# Shaping a nanobody against a helical face of Si:dkey-33c12.4

A single leucine lies in the middle of this site, with a phenylalanine and a tyrosine nearby and lysines and arginines around the rim. The target is Si:dkey-33c12.4 from Percomorphaceae, possibly just one domain of it. Every structure and binding outcome here is a computer prediction, with no assay behind it.

Target: VIQLDEAFVNMGNRLAASGQYEKAVKCFTEAIKFNPKEFKLFGNRSLCFERLQQYESALTDADVALSMEPNWIKGLFRKGKALCGLKRYYEASLIYKEVLRLESTKKTKV

Starting nanobody: QVQLVESGGGSAQPGGSLRLSCAVSGSILRQAAMGWFRQAPGKQRELVARIWSGDGSTNYADSVKGRFTISRDNGWNTVYLQSNSLKPEDSAVYYCNVFEIDLEGDSVKFYWGQGTQVTVSS

Predicted starting complex, target first:
Amino acid sequence: VIQLDEAFVNMGNRLAASGQYEKAVKCFTEAIKFNPKEFKLFGNRSLCFERLQQYESALTDADVALSMEPNWIKGLFRKGKALCGLKRYYEASLIYKEVLRLESTKKTKV
Amino acid sequence: QVQLVESGGGSAQPGGSLRLSCAVSGSILRQAAMGWFRQAPGKQRELVARIWSGDGSTNYADSVKGRFTISRDNGWNTVYLQSNSLKPEDSAVYYCNVFEIDLEGDSVKFYWGQGTQVTVSS
Repeated sequence: VIQLDEAFVNMGNRLAASGQYEKAVKCFTEAIKFNPKEFKLFGNRSLCFERLQQYESALTDADVALSMEPNWIKGLFRKGKALCGLKRYYEASLIYKEVLRLESTKKTKV
Repeated sequence: QVQLVESGGGSAQPGGSLRLSCAVSGSILRQAAMGWFRQAPGKQRELVARIWSGDGSTNYADSVKGRFTISRDNGWNTVYLQSNSLKPEDSAVYYCNVFEIDLEGDSVKFYWGQGTQVTVSS
């Protein structure tokens, strides 16, 4: 049996996959009410906001996710893309440099 | 799509020098970290030197600092490793490597060359 919070996440994912980003935002917003410390939900909503060209909202959600999980690669991409949408390209380049630093450390550790 | 070909390896005496080159074919369209790794028999692959294409900053393994220098040409078609004051412990297969931002997949693409052998006589 799927609990109500899982139902909102599942519906949000399906809606986002079909391009219905406004409805997906509503589903993820409801899911966040049930699980406000799940950083991936803020990442999901950030992606939807970015696709809707609501870049300030996308940036805010990416920052919330990263406050919970600072090294989350997808979260860093969410922030970088939001910054690019806001035409803050230098800041976005610093985010992508940090992604490369993190990935190179993981892929090349002894 | 992106292909890396190392050259310049070979044999050297202790204290000698070798210049490794990595020809990069294809397009690197986004920000990337380019560099050299090495692997000696029975050991894990280790970073030797890396250069960031965005600002040119570099990183070196402690074991090569002051002896090796990474550089690149203006078009980023070739990455070089000038390896001076070579020691027997520098003997390894040297691999050219690129990590590139992939905005479509929200990930990093990585590419490795086939490797070039460096042998420093003991």

Numbering runs sequentially along each chain, not by an antibody scheme, so that leucine is target L100. All mutations are in the nanobody, and each design is built on the baseline, the best design so far.

## Design 1: Q31M, A32G, W52Y, D106K

In CDR1, Q31 grazes target S93, Y96 and L100, and A32 grazes L100. W52 in CDR2 packs against target K97 and L100, while D106 in CDR3 rests on F77 and forms salt bridges with R78 and K81. The modelled interaction gets much weaker, with no reliable pose. A lysine facing positive residues is one plausible culprit.

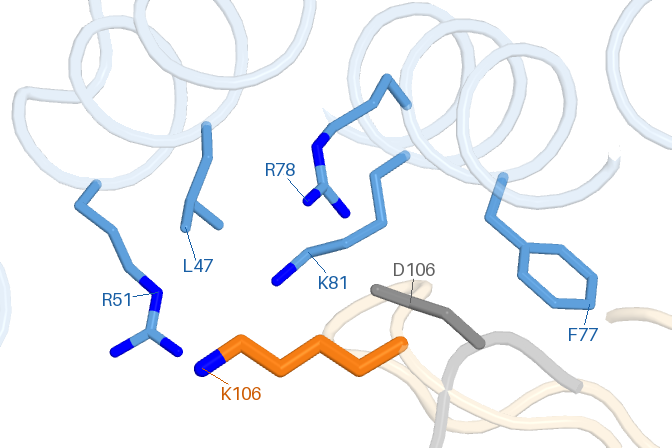
D106K near target F77, R78 and K81, with the old side chain gray, the new one orange and the target blue. Here and below, any dashes link polar atoms that lie close in one sampled model; the text goes by what most predictions agree on, which may be fewer bonds.

## Design 2: W52E, I101Y, D102V, L103Y

Alongside the W52 mutation come three in CDR3. I101 nestles among target F77, Y96, V99 and L100, and D102 brushes F77. L103 contacts F77, Y96 and K81, also hydrogen-bonding to K81 through backbone. The result is a large predicted loss and an uncertain placement. Two tyrosines may crowd this hydrophobic patch, though neither is tested alone.

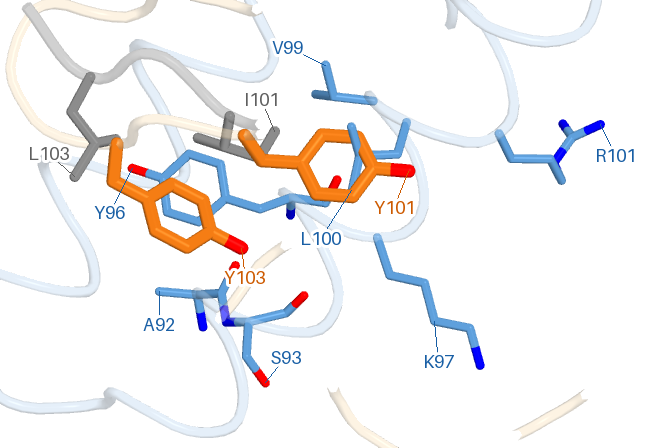
I101Y and L103Y laid onto the baseline pose, near target Y96, V99 and L100.

## Design 3: A33G, W52F, D102P, D106G

A33 lightly touches target L100, and the other three residues meet K97, L100, F77, R78 and K81 as described. These mutations are expected to reduce affinity sharply, and no convincing complex forms. Lost salt bridges, a smaller ring or altered loop flexibility could each contribute.

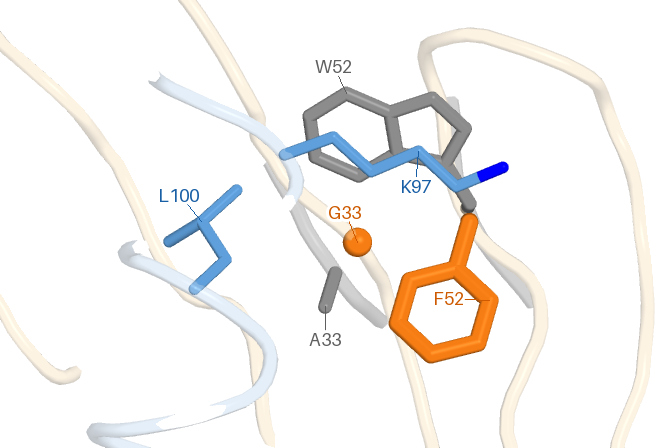
W52F and A33G laid onto the baseline pose, beside target K97 and L100.

## Design 4: W52L

Here only the tryptophan covering target K97 and L100 changes. Predicted binding falls steeply, leaving no dependable pose. Leucine is hydrophobic too, so the indole's breadth and shape probably matter.

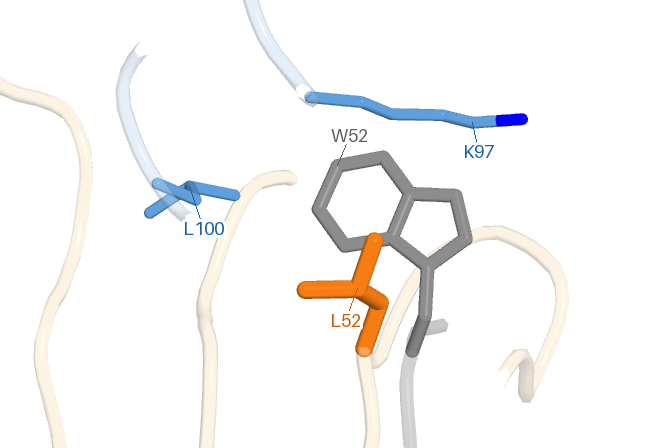
W52L beside target K97 and L100.

## Design 5: Q31H, G54N, S57D, F99Y

Q31 skims target S93, Y96 and L100, and G54 has no steady partner. S57, also in CDR2, hydrogen-bonds to target K97, while F99 in CDR3 lies against S104 and T108. The modelled interaction gets stronger, and this becomes the baseline.

H31 now packs against target S93 and Y96, N54 against K97, and Y99 against S104 and K107. D57 joins the nanobody's D55 in a salt bridge to K97. Better charge pairing and closer packing are likely reasons, but the credit belongs to the set.

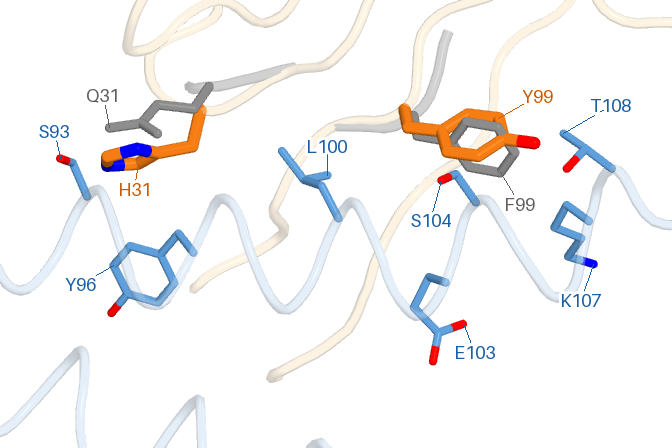
F99Y and Q31H, with target S93, Y96, S104 and K107.

## Design 6: H31K, Y99S, I101V, D102Y

H31 rests on target S93 and Y96, Y99 on S104 and K107, and I101 in the hydrophobic patch, with D102 skimming F77. This time there is a predicted loss, although the complex holds.

K31 keeps only Y96, S99 merely grazes L100 and S104, V101 loses V99, and Y102 still skims F77. Elsewhere the nanobody's N54 leaves target K97, and its F110 picks up S104. Thinner packing overall may explain the decline.

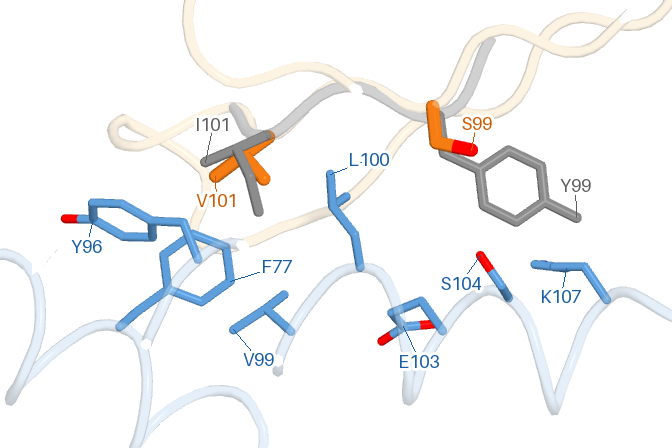
I101V and Y99S, with target F77, Y96, V99, L100 and S104.

## Design 7: H31M

A flexible methionine replaces the histidine against target S93 and Y96. The modelled interaction weakens drastically, and the pose becomes uncertain. A compact polar side chain may suit this spot better, though such a small contact hardly explains so large an effect.

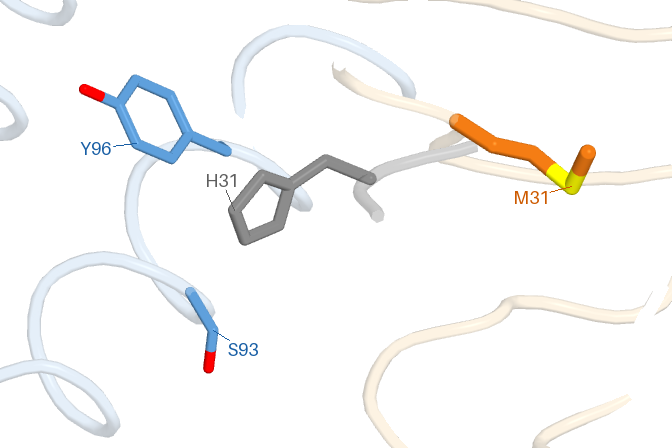
H31M laid onto the baseline pose, by target S93 and Y96.

## Design 8: W52D

In this baseline W52 spans target K97, L100 and R101. Aspartate is expected to reduce affinity greatly, and no pose is trustworthy. Despite the positive neighbors, negative charge apparently cannot replace a broad ring lying over leucine and the basic residues' hydrocarbon stems.

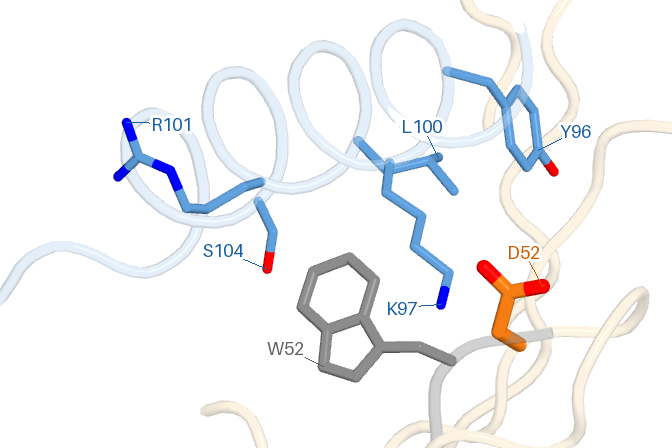
W52D among target K97, L100 and R101.

## Design 9: D106F

An aromatic ring replaces the aspartate that touches target F77 and pairs with R78 and K81. A large predicted loss follows, without a settled pose. Any stacking on F77 seems a poor trade for the salt bridges.

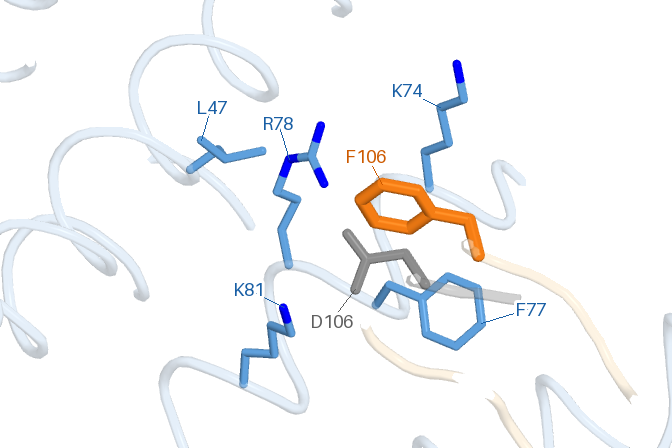
D106F near target F77, R78 and K81.

## Design 10: A32I, N54S, Y99Q, L103D

A32 brushes target L100, N54 meets K97, Y99 covers S104 and K107, and L103 lies against F77, K81 and Y96. Modelled binding is far weaker, with no reliable placement. Putting a charge against the target's aromatic rings could be costly, but the other mutations may share the blame.

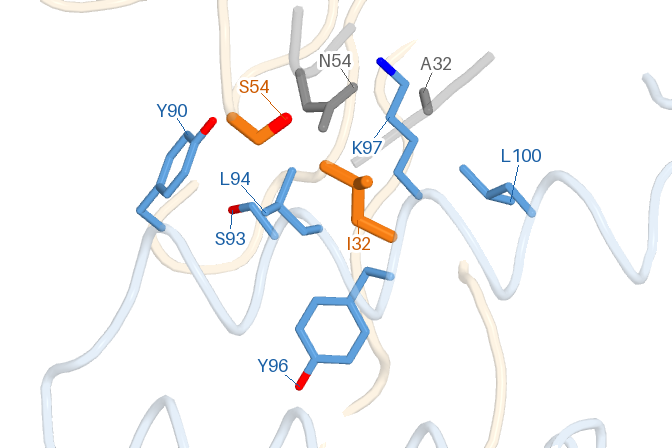
N54S and A32I, with target S93, K97 and L100.

## Design 11: A32W

The small alanine at the edge of target L100 becomes the largest residue. Predicted affinity drops heavily, and the nanobody finds no clear position. The slight original contact explains little; tryptophan may crowd the interface or distort CDR1.

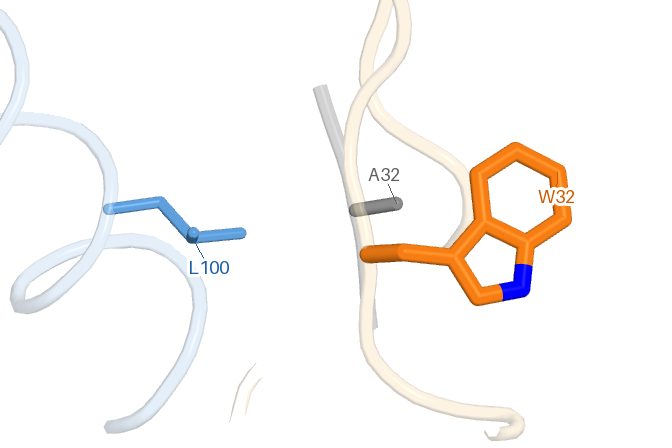
A32W next to target L100.

## Design 12: D55M, E100D, I101M, F110L

D55 pairs with target K97, E100 grazes L100, I101 fills the hydrophobic patch, and F110 in CDR3 contacts E103 and K107. The modelled interaction becomes much weaker and loses its defined pose. Removing a salt bridge while reshaping the central packing may be too much.

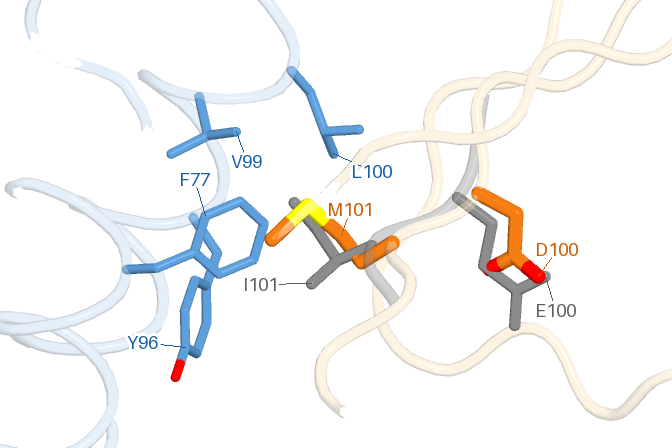
I101M and E100D, with target F77, Y96, V99 and L100.

## Design 13: H31F, D55E, E100D, D106S

H31 meets target S93 and Y96, E100 skims L100, and D55 and D106 pair with the basic rim. The prediction is a severe loss, with no credible pose. D55E and E100D preserve charge whereas D106S removes it, making the latter a suspect, though an unisolated one.

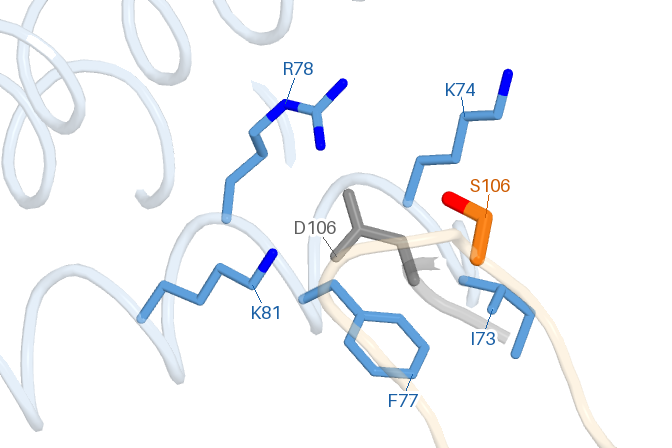
D106S laid onto the baseline pose, near target F77, R78 and K81.

## Design 14: Y99L

Leucine replaces the tyrosine lying against target S104 and K107. This is expected to reduce affinity substantially, and the placement turns uncertain. Both phenylalanine and tyrosine support a complex, while serine keeps one only in a weaker design, so a flat ring probably fits best.

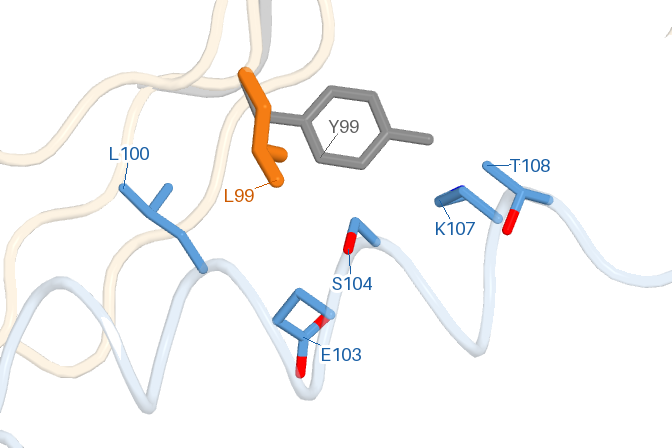
Y99L laid onto the baseline pose, near target S104 and K107.

## Design 15: N54A, D57Y, I101L, L103F

N54 and D57 both engage target K97, while I101 and L103 share F77 and Y96. The modelled interaction is far weaker, and no pose stands out. Losing charge pairing could be responsible, as could changing shapes in a snug patch.

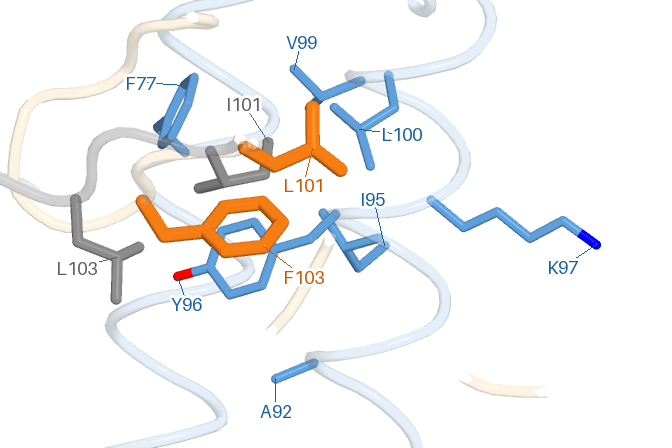
I101L and L103F laid onto the baseline pose, by target F77, Y96 and L100.

## Design 16: F110V

A small branched residue replaces the nanobody's phenylalanine against target E103 and K107. The mutation is expected to enhance affinity, and it carries forward into the new baseline.

Valine keeps K107 but gives up E103, and framework Q44 loses contact with the target's own V110. Fewer contacts do not explain a gain; perhaps valine's preference for extended backbone steadies the base of CDR3.

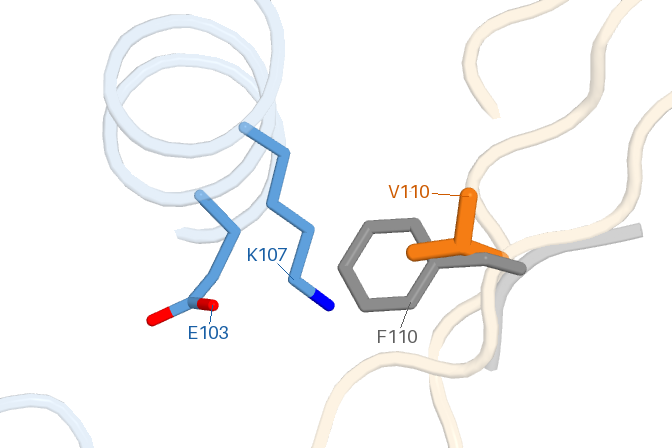
F110V beside target E103 and K107.

## Design 17: H31W

The histidine on target S93 and Y96 becomes a larger ring system. Here the modelled interaction gets weaker. W31 packs against the same residues, so the contacts offer no explanation, although extra bulk evidently brings no advantage.

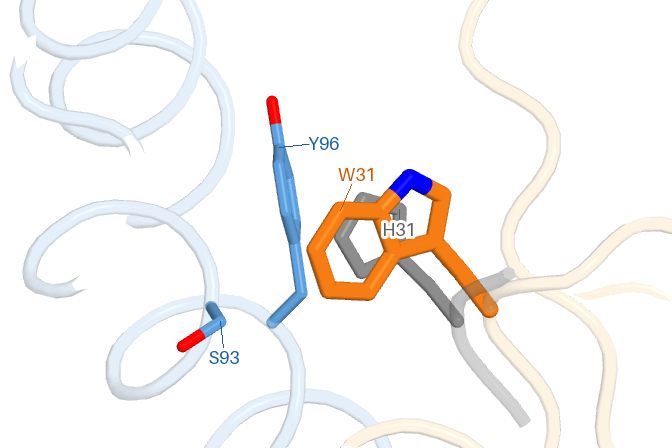
H31W against target S93 and Y96.

## Design 18: R50D

R50 in CDR2 hydrogen-bonds to target S104, and this mutation shortens it and reverses its charge. A major predicted loss results, with no dependable pose. Aspartate probably cannot reach the serine, and it may unsettle an already acidic loop.

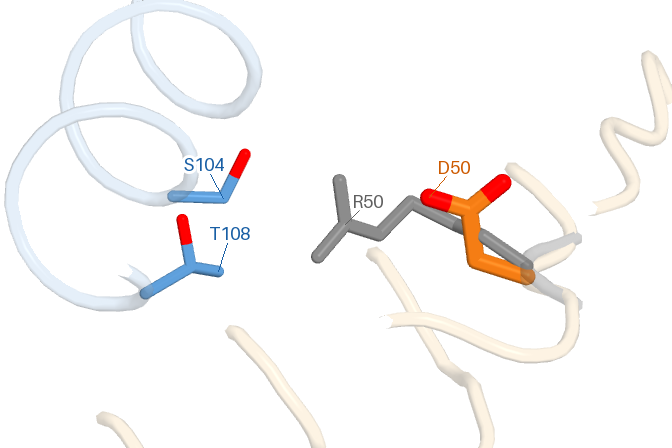
R50D laid onto the baseline pose, near target S104 and T108.

## Design 19: G105L

G105 in CDR3 just brushes target K74. Predicted binding is essentially unchanged, so the baseline stays. L105 makes no steady target contact, which suggests that it faces solvent.

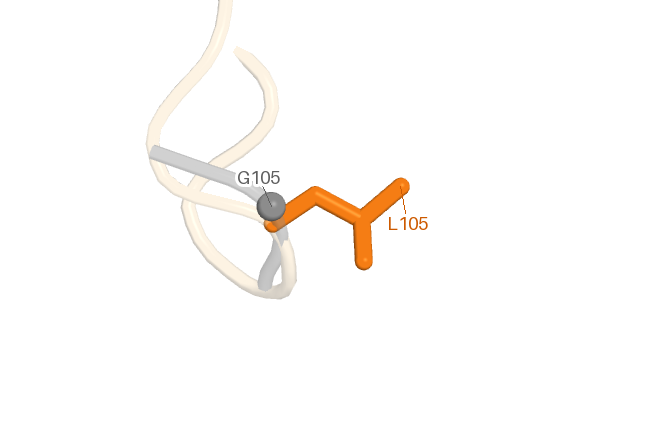
G105L, with no target residue close enough to be drawn.

## What this target wants

The best is design 16, carrying Q31H, G54N, S57D, F99Y and F110V. It has a confidently modelled interface and far stronger predicted binding than the start.

Final nanobody: QVQLVESGGGSAQPGGSLRLSCAVSGSILRHAAMGWFRQAPGKQRELVARIWSNDGDTNYADSVKGRFTISRDNGWNTVYLQSNSLKPEDSAVYYCNVYEIDLEGDSVKVYWGQGTQVTVSS

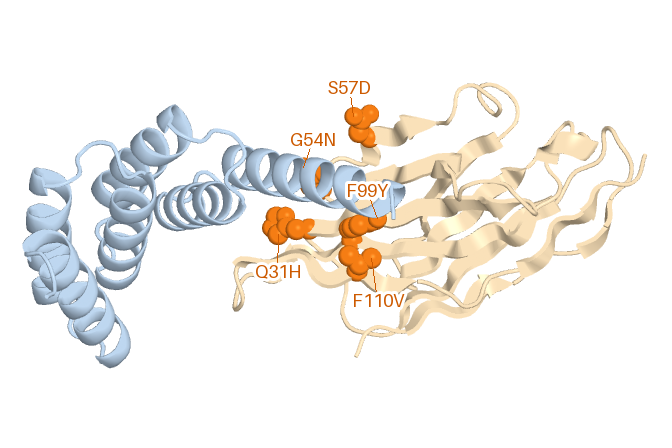
The final complex, target pale blue and nanobody pale orange, with mutated side chains as orange spheres.

The predictions favor a hydrophobic center with acidic flanks. The nanobody's I101 and L103 supply aliphatic packing on target F77 and Y96, though they were only mutated in combinations. W52 provides a broad ring over target K97, L100 and R101. D55 and D57 pair with target K97, and D106 with R78 and K81.

Around these, the models prefer a compact H31 on target S93 and Y96, with N54 now hydrogen-bonding to the S93 backbone. They also favor a long R50 and an aromatic Y99 at target S104, and valine over phenylalanine at nanobody position 110, against target K107.

The changes to avoid, on these predictions, are shrinking W52, removing the charge of D106, reversing that of R50, putting leucine at 99, methionine at 31, or tryptophan at 31 or 32. Position 105 tolerates leucine but gains nothing from it.